Residue replacements in a minibinder against replication factor A protein 3

The target is replication factor A protein 3 from Physalacriaceae.

Target sequence: MSTNTDVSPRVNSAHMQRFIGKTVRLPCKIKTYSTDGGSATVTTSDDGEVVVHLMPNMEITTTYAEFIGTVVDAGTLKMMGVVGMGEELDLSLVNKVVEVIHDKRFFERIFS

Starting binder sequence: EDVEINEEFFEDFEKNRDDPEKAERFVRAFVKKKYRIFKEEGYSEEDTKELIKALVVKFFGPEYLNYIKDELDQ

This is the structural model for those sequences.
Amino acid sequence: MSTNTDVSPRVNSAHMQRFIGKTVRLPCKIKTYSTDGGSATVTTSDDGEVVVHLMPNMEITTTYAEFIGTVVDAGTLKMMGVVGMGEELDLSLVNKVVEVIHDKRFFERIFS
Amino acid sequence: EDVEINEEFFEDFEKNRDDPEKAERFVRAFVKKKYRIFKEEGYSEEDTKELIKALVVKFFGPEYLNYIKDELDQ
């Protein structure tokens, strides 16, 4: 039986590198799509820029989203899923939360 | 008053999350229980508030912070 603590960790751009090869959740604002629709550039909660490799025929209709995917490198995520987050997400508040999640006082005991 | 925070709790939240009043009740019940537990474990008031905000994001999603920010940011 999996617990709710099995949910992939949320990250911002600063924490991407340490999760290379692992599955994460990336809350973000969608900036642009590539012309072929194969990728999107997003703004992360720490105001970074990440490229998300999209699944074929992906359509995301909200301004904010949370991608679930595998970290390819410090600036690239390979999408596995997405949750739309509407038009009004406070990314700066989300970023404060992401930093608490990864605080070493708490990460192993509470968030991992 | 001891709400169990378990798989059934979250399954019930997911069934009811489209009703804002019900969704708010689930989030507030979670917050109340986690606040008590963290205080009993000796966490400071400041750390308790930050940890609860992070757990709300983890288990409910970032959109649910609005239900509790008046309570936790005061």

All structures and binding outcomes described here are computational predictions, and none has been measured.

(1) The starting binder is the first working design. Leu51→Lys alters a residue of its third helix that rests against target Phe106, Ile110 and Phe111. The replacement is computed to be unfavorable and is dropped. The mutant cannot be placed reliably on the target, so its contacts are unknown, but burying a charge among three hydrophobic side chains is probably costly.

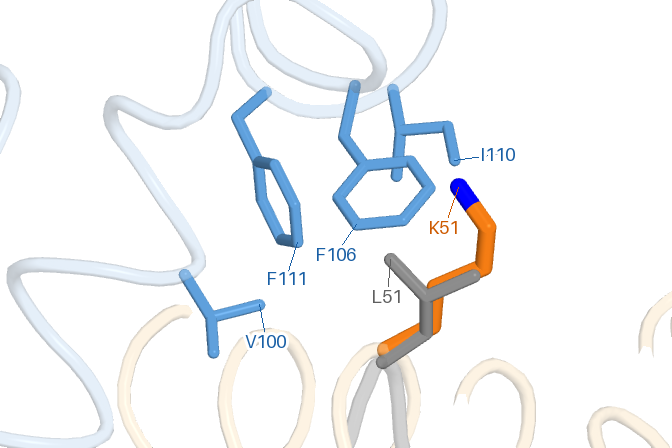
Leu51→Lys overlaid on the working design's pose, with the old side chain in gray, the new one in orange, and target Val100, Phe106, Ile110 and Phe111 in blue. The close-ups each come from a single predicted structure, whose polar contacts are dashed; the text goes by what most predictions agree on, which may be fewer bonds.

(2) Lys58→Trp, also in helix 3, replaces a side chain that grazes target Asn4, Arg10, Ile110 and Phe111. Computed binding goes down, and Lys58 stays. No dependable model of the complex emerges. A rigid indole ring may fit this space less easily than a slender, flexible lysine.

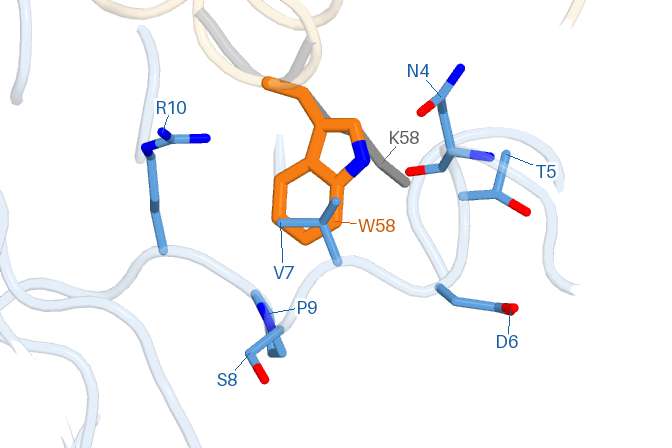
Lys58→Trp overlaid on the working design's pose, with the target segment from Asn4 to Arg10.

(3) Glu50→Asp shortens an acidic residue of helix 3 that only brushes target Val100. The replacement is expected to enhance affinity and enters the working design. Asp50 now sits against Val100. With one methylene group fewer, it keeps the negative charge while apparently fitting more snugly beside the target helix.

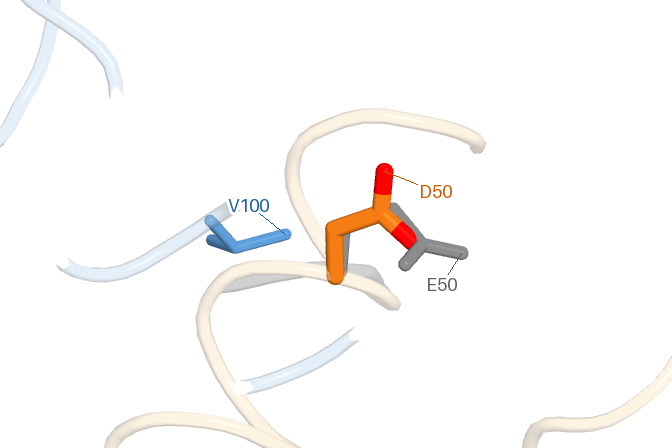
Glu50→Asp beside target Val100.

(4) Lys39→Arg exchanges basic residues at a helix 2 position with no persistent target contact. Computed binding is essentially unchanged, and the replacement is not adopted. Arginine forms no lasting contact either, which probably explains the neutral result.

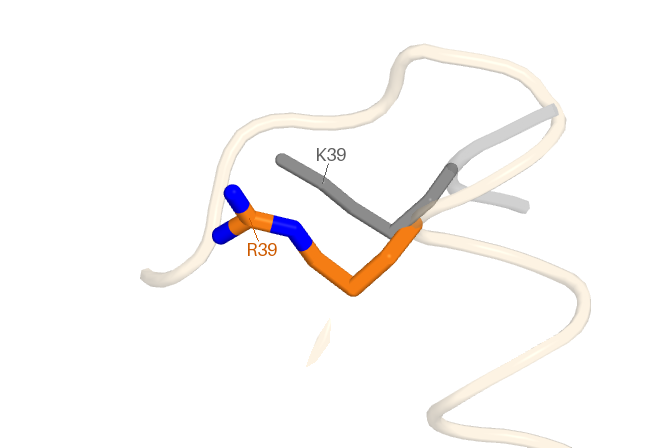
Lys39→Arg, with no target residue near enough to be shown.

(5) Asp50→Leu puts a hydrophobic side chain where the binder's aspartate meets target Val100. Computed binding goes down sharply, so Asp50 is retained. The mutant has no trustworthy bound arrangement. Although leucine might seem a natural partner for valine, target Lys96 is also nearby, and the position may favor a carboxylate that complements this charge and tolerates solvent.

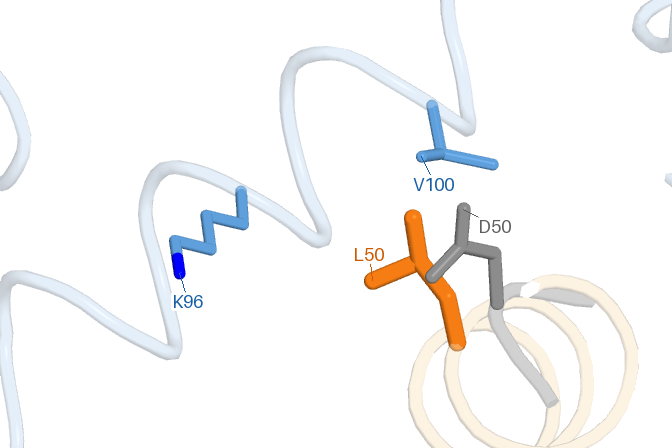
Asp50→Leu with target Lys96 and Val100.

(6) Leu51→Gln introduces a neutral, polar residue where leucine contacts target Phe106, Ile110 and Phe111. It is expected to reduce affinity greatly and is discarded. How this mutant would sit on the target is uncertain. Together with the lysine mutant, it suggests that this hydrophobic patch disfavors polar groups whether or not they are charged.

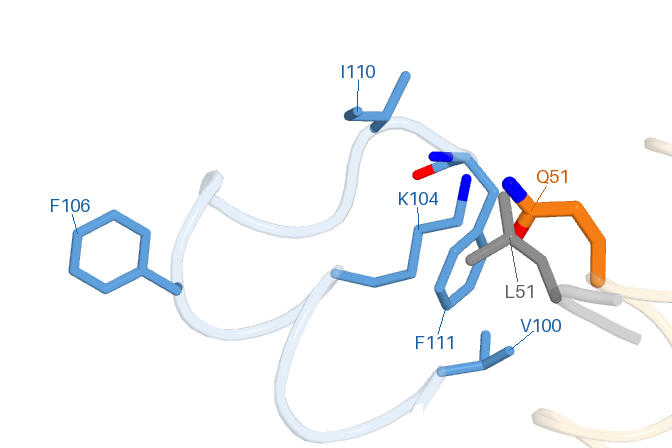
Leu51→Gln with target Val100, Lys104, Phe106, Ile110 and Phe111.

(7) Glu63→Gln removes the charge from a helix 4 residue that lies against target Met85. The replacement is computed to be favorable and joins Asp50 in the working design. Gln63 touches the same methionine, so the contacts alone do not explain the gain. A neutral amide may be easier than a carboxylate to shield from water beside a nonpolar side chain.

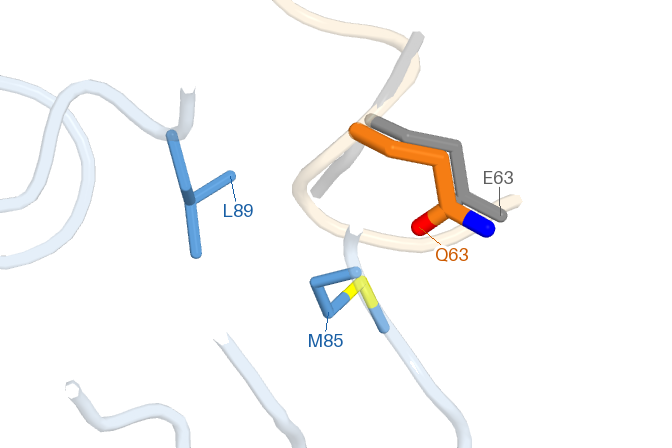
Glu63→Gln with target Met85 and Leu89.

(8) Asp2→Asn converts an acid to an amide in the binder's N-terminal loop, where it has no stable target partner. Predicted affinity stays about level, and Asp2 remains. Asparagine also finds no partner, suggesting that this charge matters little to the interface.

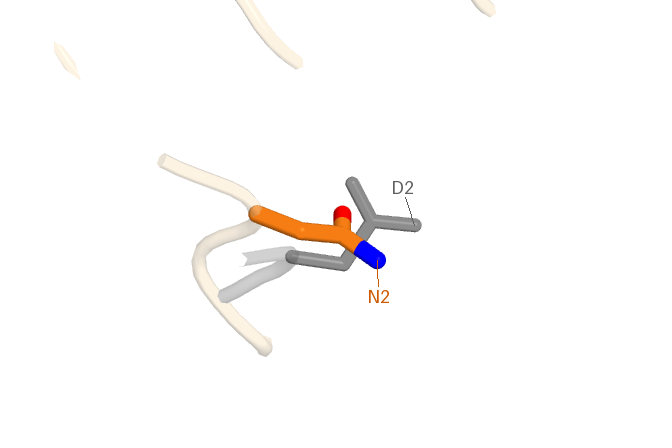
Asp2→Asn, with no target residue within drawing distance.

(9) Glu1→Asp shortens the binder's first residue, which makes no sustained contact with the target. The replacement is computed to be neutral and is not carried forward. Aspartate likewise stays unengaged, and side-chain length probably counts for little at a free chain end.

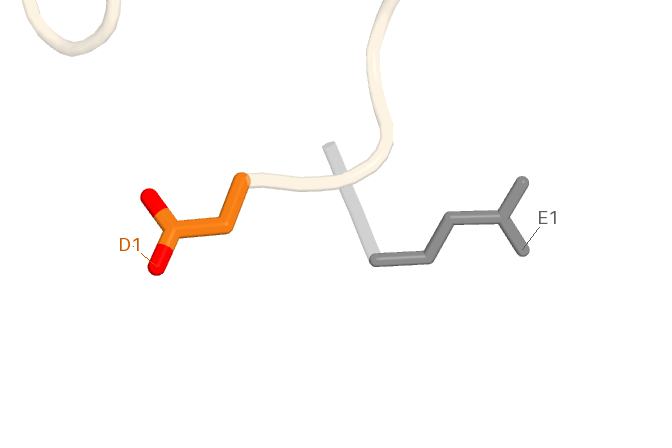
Glu1→Asp, with the earlier binder overlaid on the mutant's pose and no target residue close enough to show.

(10) Ala54→Asn enlarges a helix 3 residue whose methyl group nestles against target Val100 and Phe111. The mutant is computed to be strongly unfavorable, and Ala54 is kept. Its binding geometry cannot be assigned with confidence. Asparagine plausibly brings too much bulk, as well as polarity, to a tight hydrophobic site.

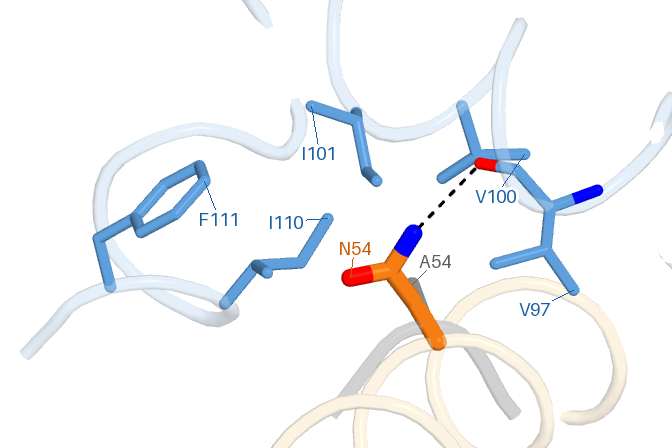
Ala54→Asn with target Val97, Val100, Ile101, Ile110 and Phe111.

(11) Asn6→Thr changes a binder loop residue that lacks a steady target contact. No appreciable change in affinity is expected, and the working design stands. Threonine forms no regular contact of its own. Elsewhere, binder Tyr43 settles against target Phe106, apparently with little net benefit.

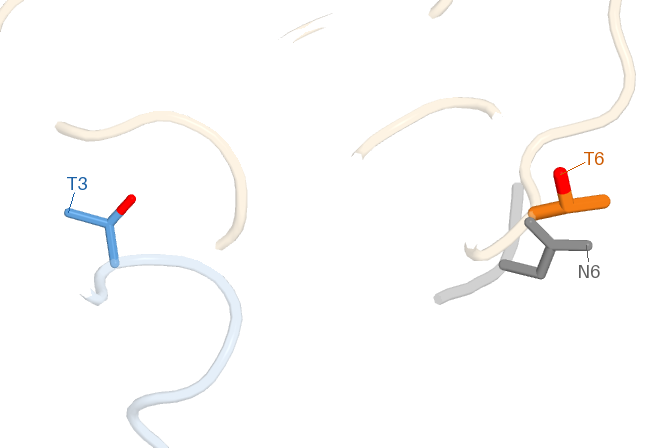
Asn6→Thr near target Thr3.

(12) Leu51→Trp places a large aromatic residue where leucine meets target Phe106, Ile110 and Phe111. Computed binding goes down steeply, and leucine is retained. Trp51 contacts target Phe106 and Arg109 but gives up Ile110 and Phe111. Binder Ala54 and Leu55 also lose Phe111, and binder Lys58 loses a backbone hydrogen bond with target Arg10. The ring seems to displace helix 3, implying that position 51 depends on size as well as hydrophobicity.

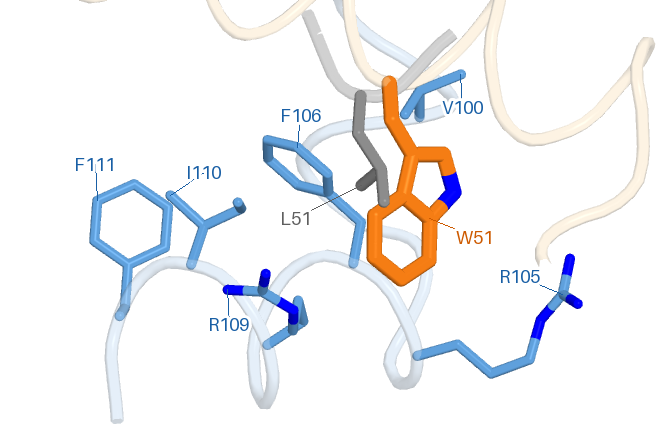
Leu51→Trp with target Val100, Arg105, Phe106, Arg109, Ile110 and Phe111.

(13) Phe10→Leu trims a hydrophobic residue of helix 1 that does not consistently touch the target. Computed binding holds roughly steady, and Phe10 stays. Leucine gains no contact, while binder Phe59 loses its packing against target Thr5. That contact with the target's N-terminal segment therefore seems to contribute little.

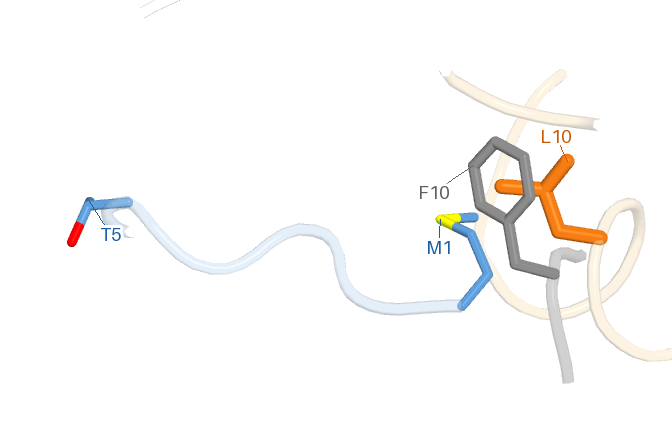
Phe10→Leu with target Met1 and Thr5.

(14) Tyr43→Leu alters the binder loop before helix 3, where tyrosine lightly touches target Phe106, Arg109 and Ile110. The replacement is expected to reduce affinity and is set aside. Binder Leu43 and Leu51 now lean on target Arg109, and binder Ala54 and Leu55 on target Ile110, but Leu51, Ala54 and Leu55 all lose target Phe111. Tyrosine may help position helix 3, and the new contacts apparently do not make up for those lost.

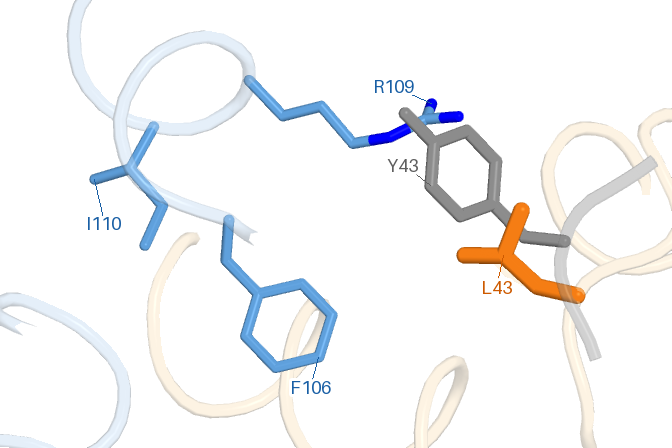
Tyr43→Leu with target Phe106, Arg109 and Ile110.

(15) Ala54→Phe adds a nonpolar ring to the methyl group facing target Val100 and Phe111. A large reduction in affinity is expected, so alanine stays. Phe54 reaches target Ile101 and Phe107 instead. Binder Leu51 and Leu55 lose Phe111, the salt bridge from binder Asp47 to target Arg105 breaks, and binder Asp73 approaches the like charge of target Asp90. As with asparagine, extra volume probably prevents the helix from seating closely.

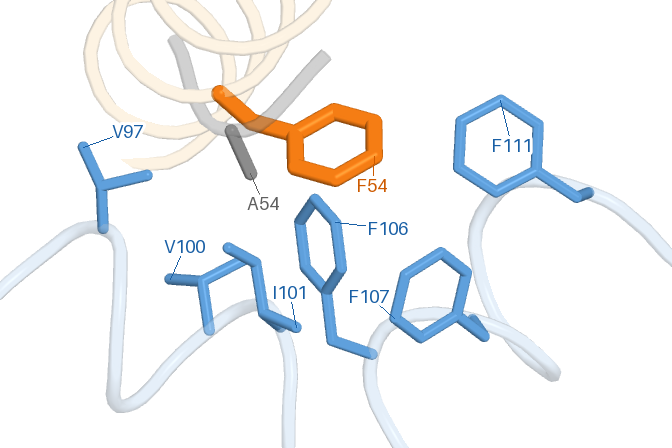
Ala54→Phe with target Val97, Val100, Ile101, Phe106, Phe107 and Phe111.

(16) Tyr43→Ile puts a β-branched residue in place of the loop tyrosine that skims target Phe106, Arg109 and Ile110. This mutant is computed to be unfavorable and is not kept. Ile43 has no lasting target contact, and binder Phe59 separates from target Thr5. Since both aliphatic replacements fare worse, the reach or shape of tyrosine may matter more than its light contacts suggest.

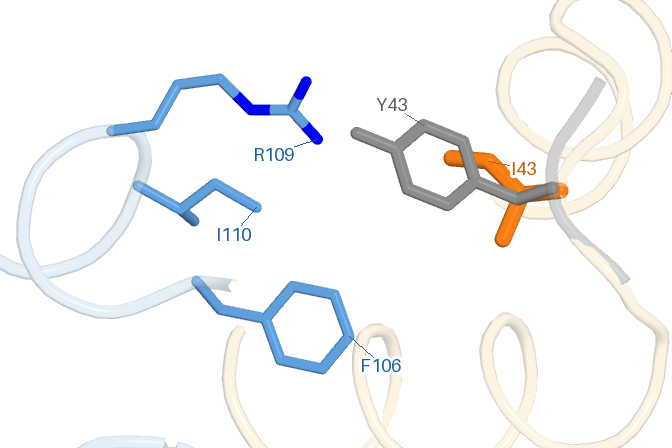
Tyr43→Ile with target Phe106, Arg109 and Ile110.

(17) Lys53→Leu, Leu55→His and Phe59→Tyr are made together in helix 3. Beforehand, Lys53 just reaches target Leu93 and Val97, Leu55 rests on target Phe111, and Phe59 lies against target Thr5. Computed binding goes up markedly, and all three enter the working design. Leu53 packs against target Lys96, which now forms a salt bridge with binder Asp50. His55 keeps the Phe111 contact, whereas Tyr59 has no steady partner. Binder Leu51 loses target Ile110, and binder Lys58 loses its backbone hydrogen bond with target Arg10. Removing a positive charge near Lys96 may encourage the new salt bridge, but no mutant separates the three replacements, so the gain belongs to the set.

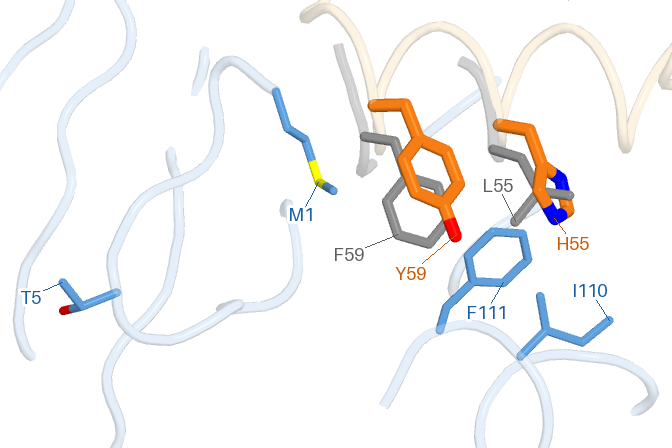
Leu55→His and Phe59→Tyr with target Met1, Thr5, Ile110 and Phe111.

The best design overall is mutant 17, which carries Glu50→Asp, Lys53→Leu, Leu55→His, Phe59→Tyr and Glu63→Gln. Its computed binding is far better than that of the starting binder, and its interface is predicted with confidence.

Final binder sequence: EDVEINEEFFEDFEKNRDDPEKAERFVRAFVKKKYRIFKEEGYSEEDTKDLILAHVVKYFGPQYLNYIKDELDQ

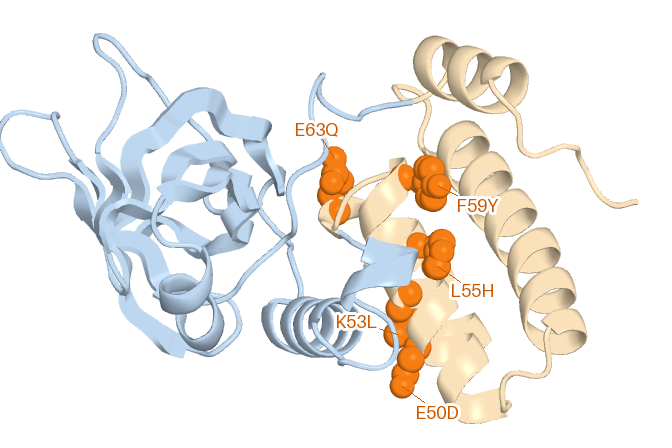
The final complex, with the target in pale blue, the binder in pale orange and the side chains that differ from the start as orange spheres.

The predictions favor a binder whose third helix lies closely against target Val97, Val100, Phe106 and Phe111. Binder position 51 is best served by a medium-sized hydrophobic residue such as leucine, and position 54 by a very small one such as alanine. Both contact target Phe111, as do binder His55 and Lys58, and Lys58 also hydrogen-bonds to the backbone of target Ile110. Binder Val57 covers target Val97 and makes a backbone hydrogen bond with target Arg10.

Around this core, the models favor complementary charges. Binder Asp47 pairs with target Arg105, and binder Lys69 with target Asp90. A short acid at binder position 50 pairs with target Lys96, which binder Leu53 also contacts. Helix 4 extends the interface through Leu65, against target Leu93, Val94 and Val97, and through Pro62 and an uncharged Gln63, against target Met85.

The predictions argue against polar or oversized residues at binder position 51, added bulk at 54, leucine at 50, tryptophan at 58 and aliphatic replacements for Tyr43. Conservative replacements at positions 1, 2, 6, 10 and 39 make little computed difference, whereas every mutant modelled as losing its helix 3 contacts with target Phe111 is expected to bind more weakly.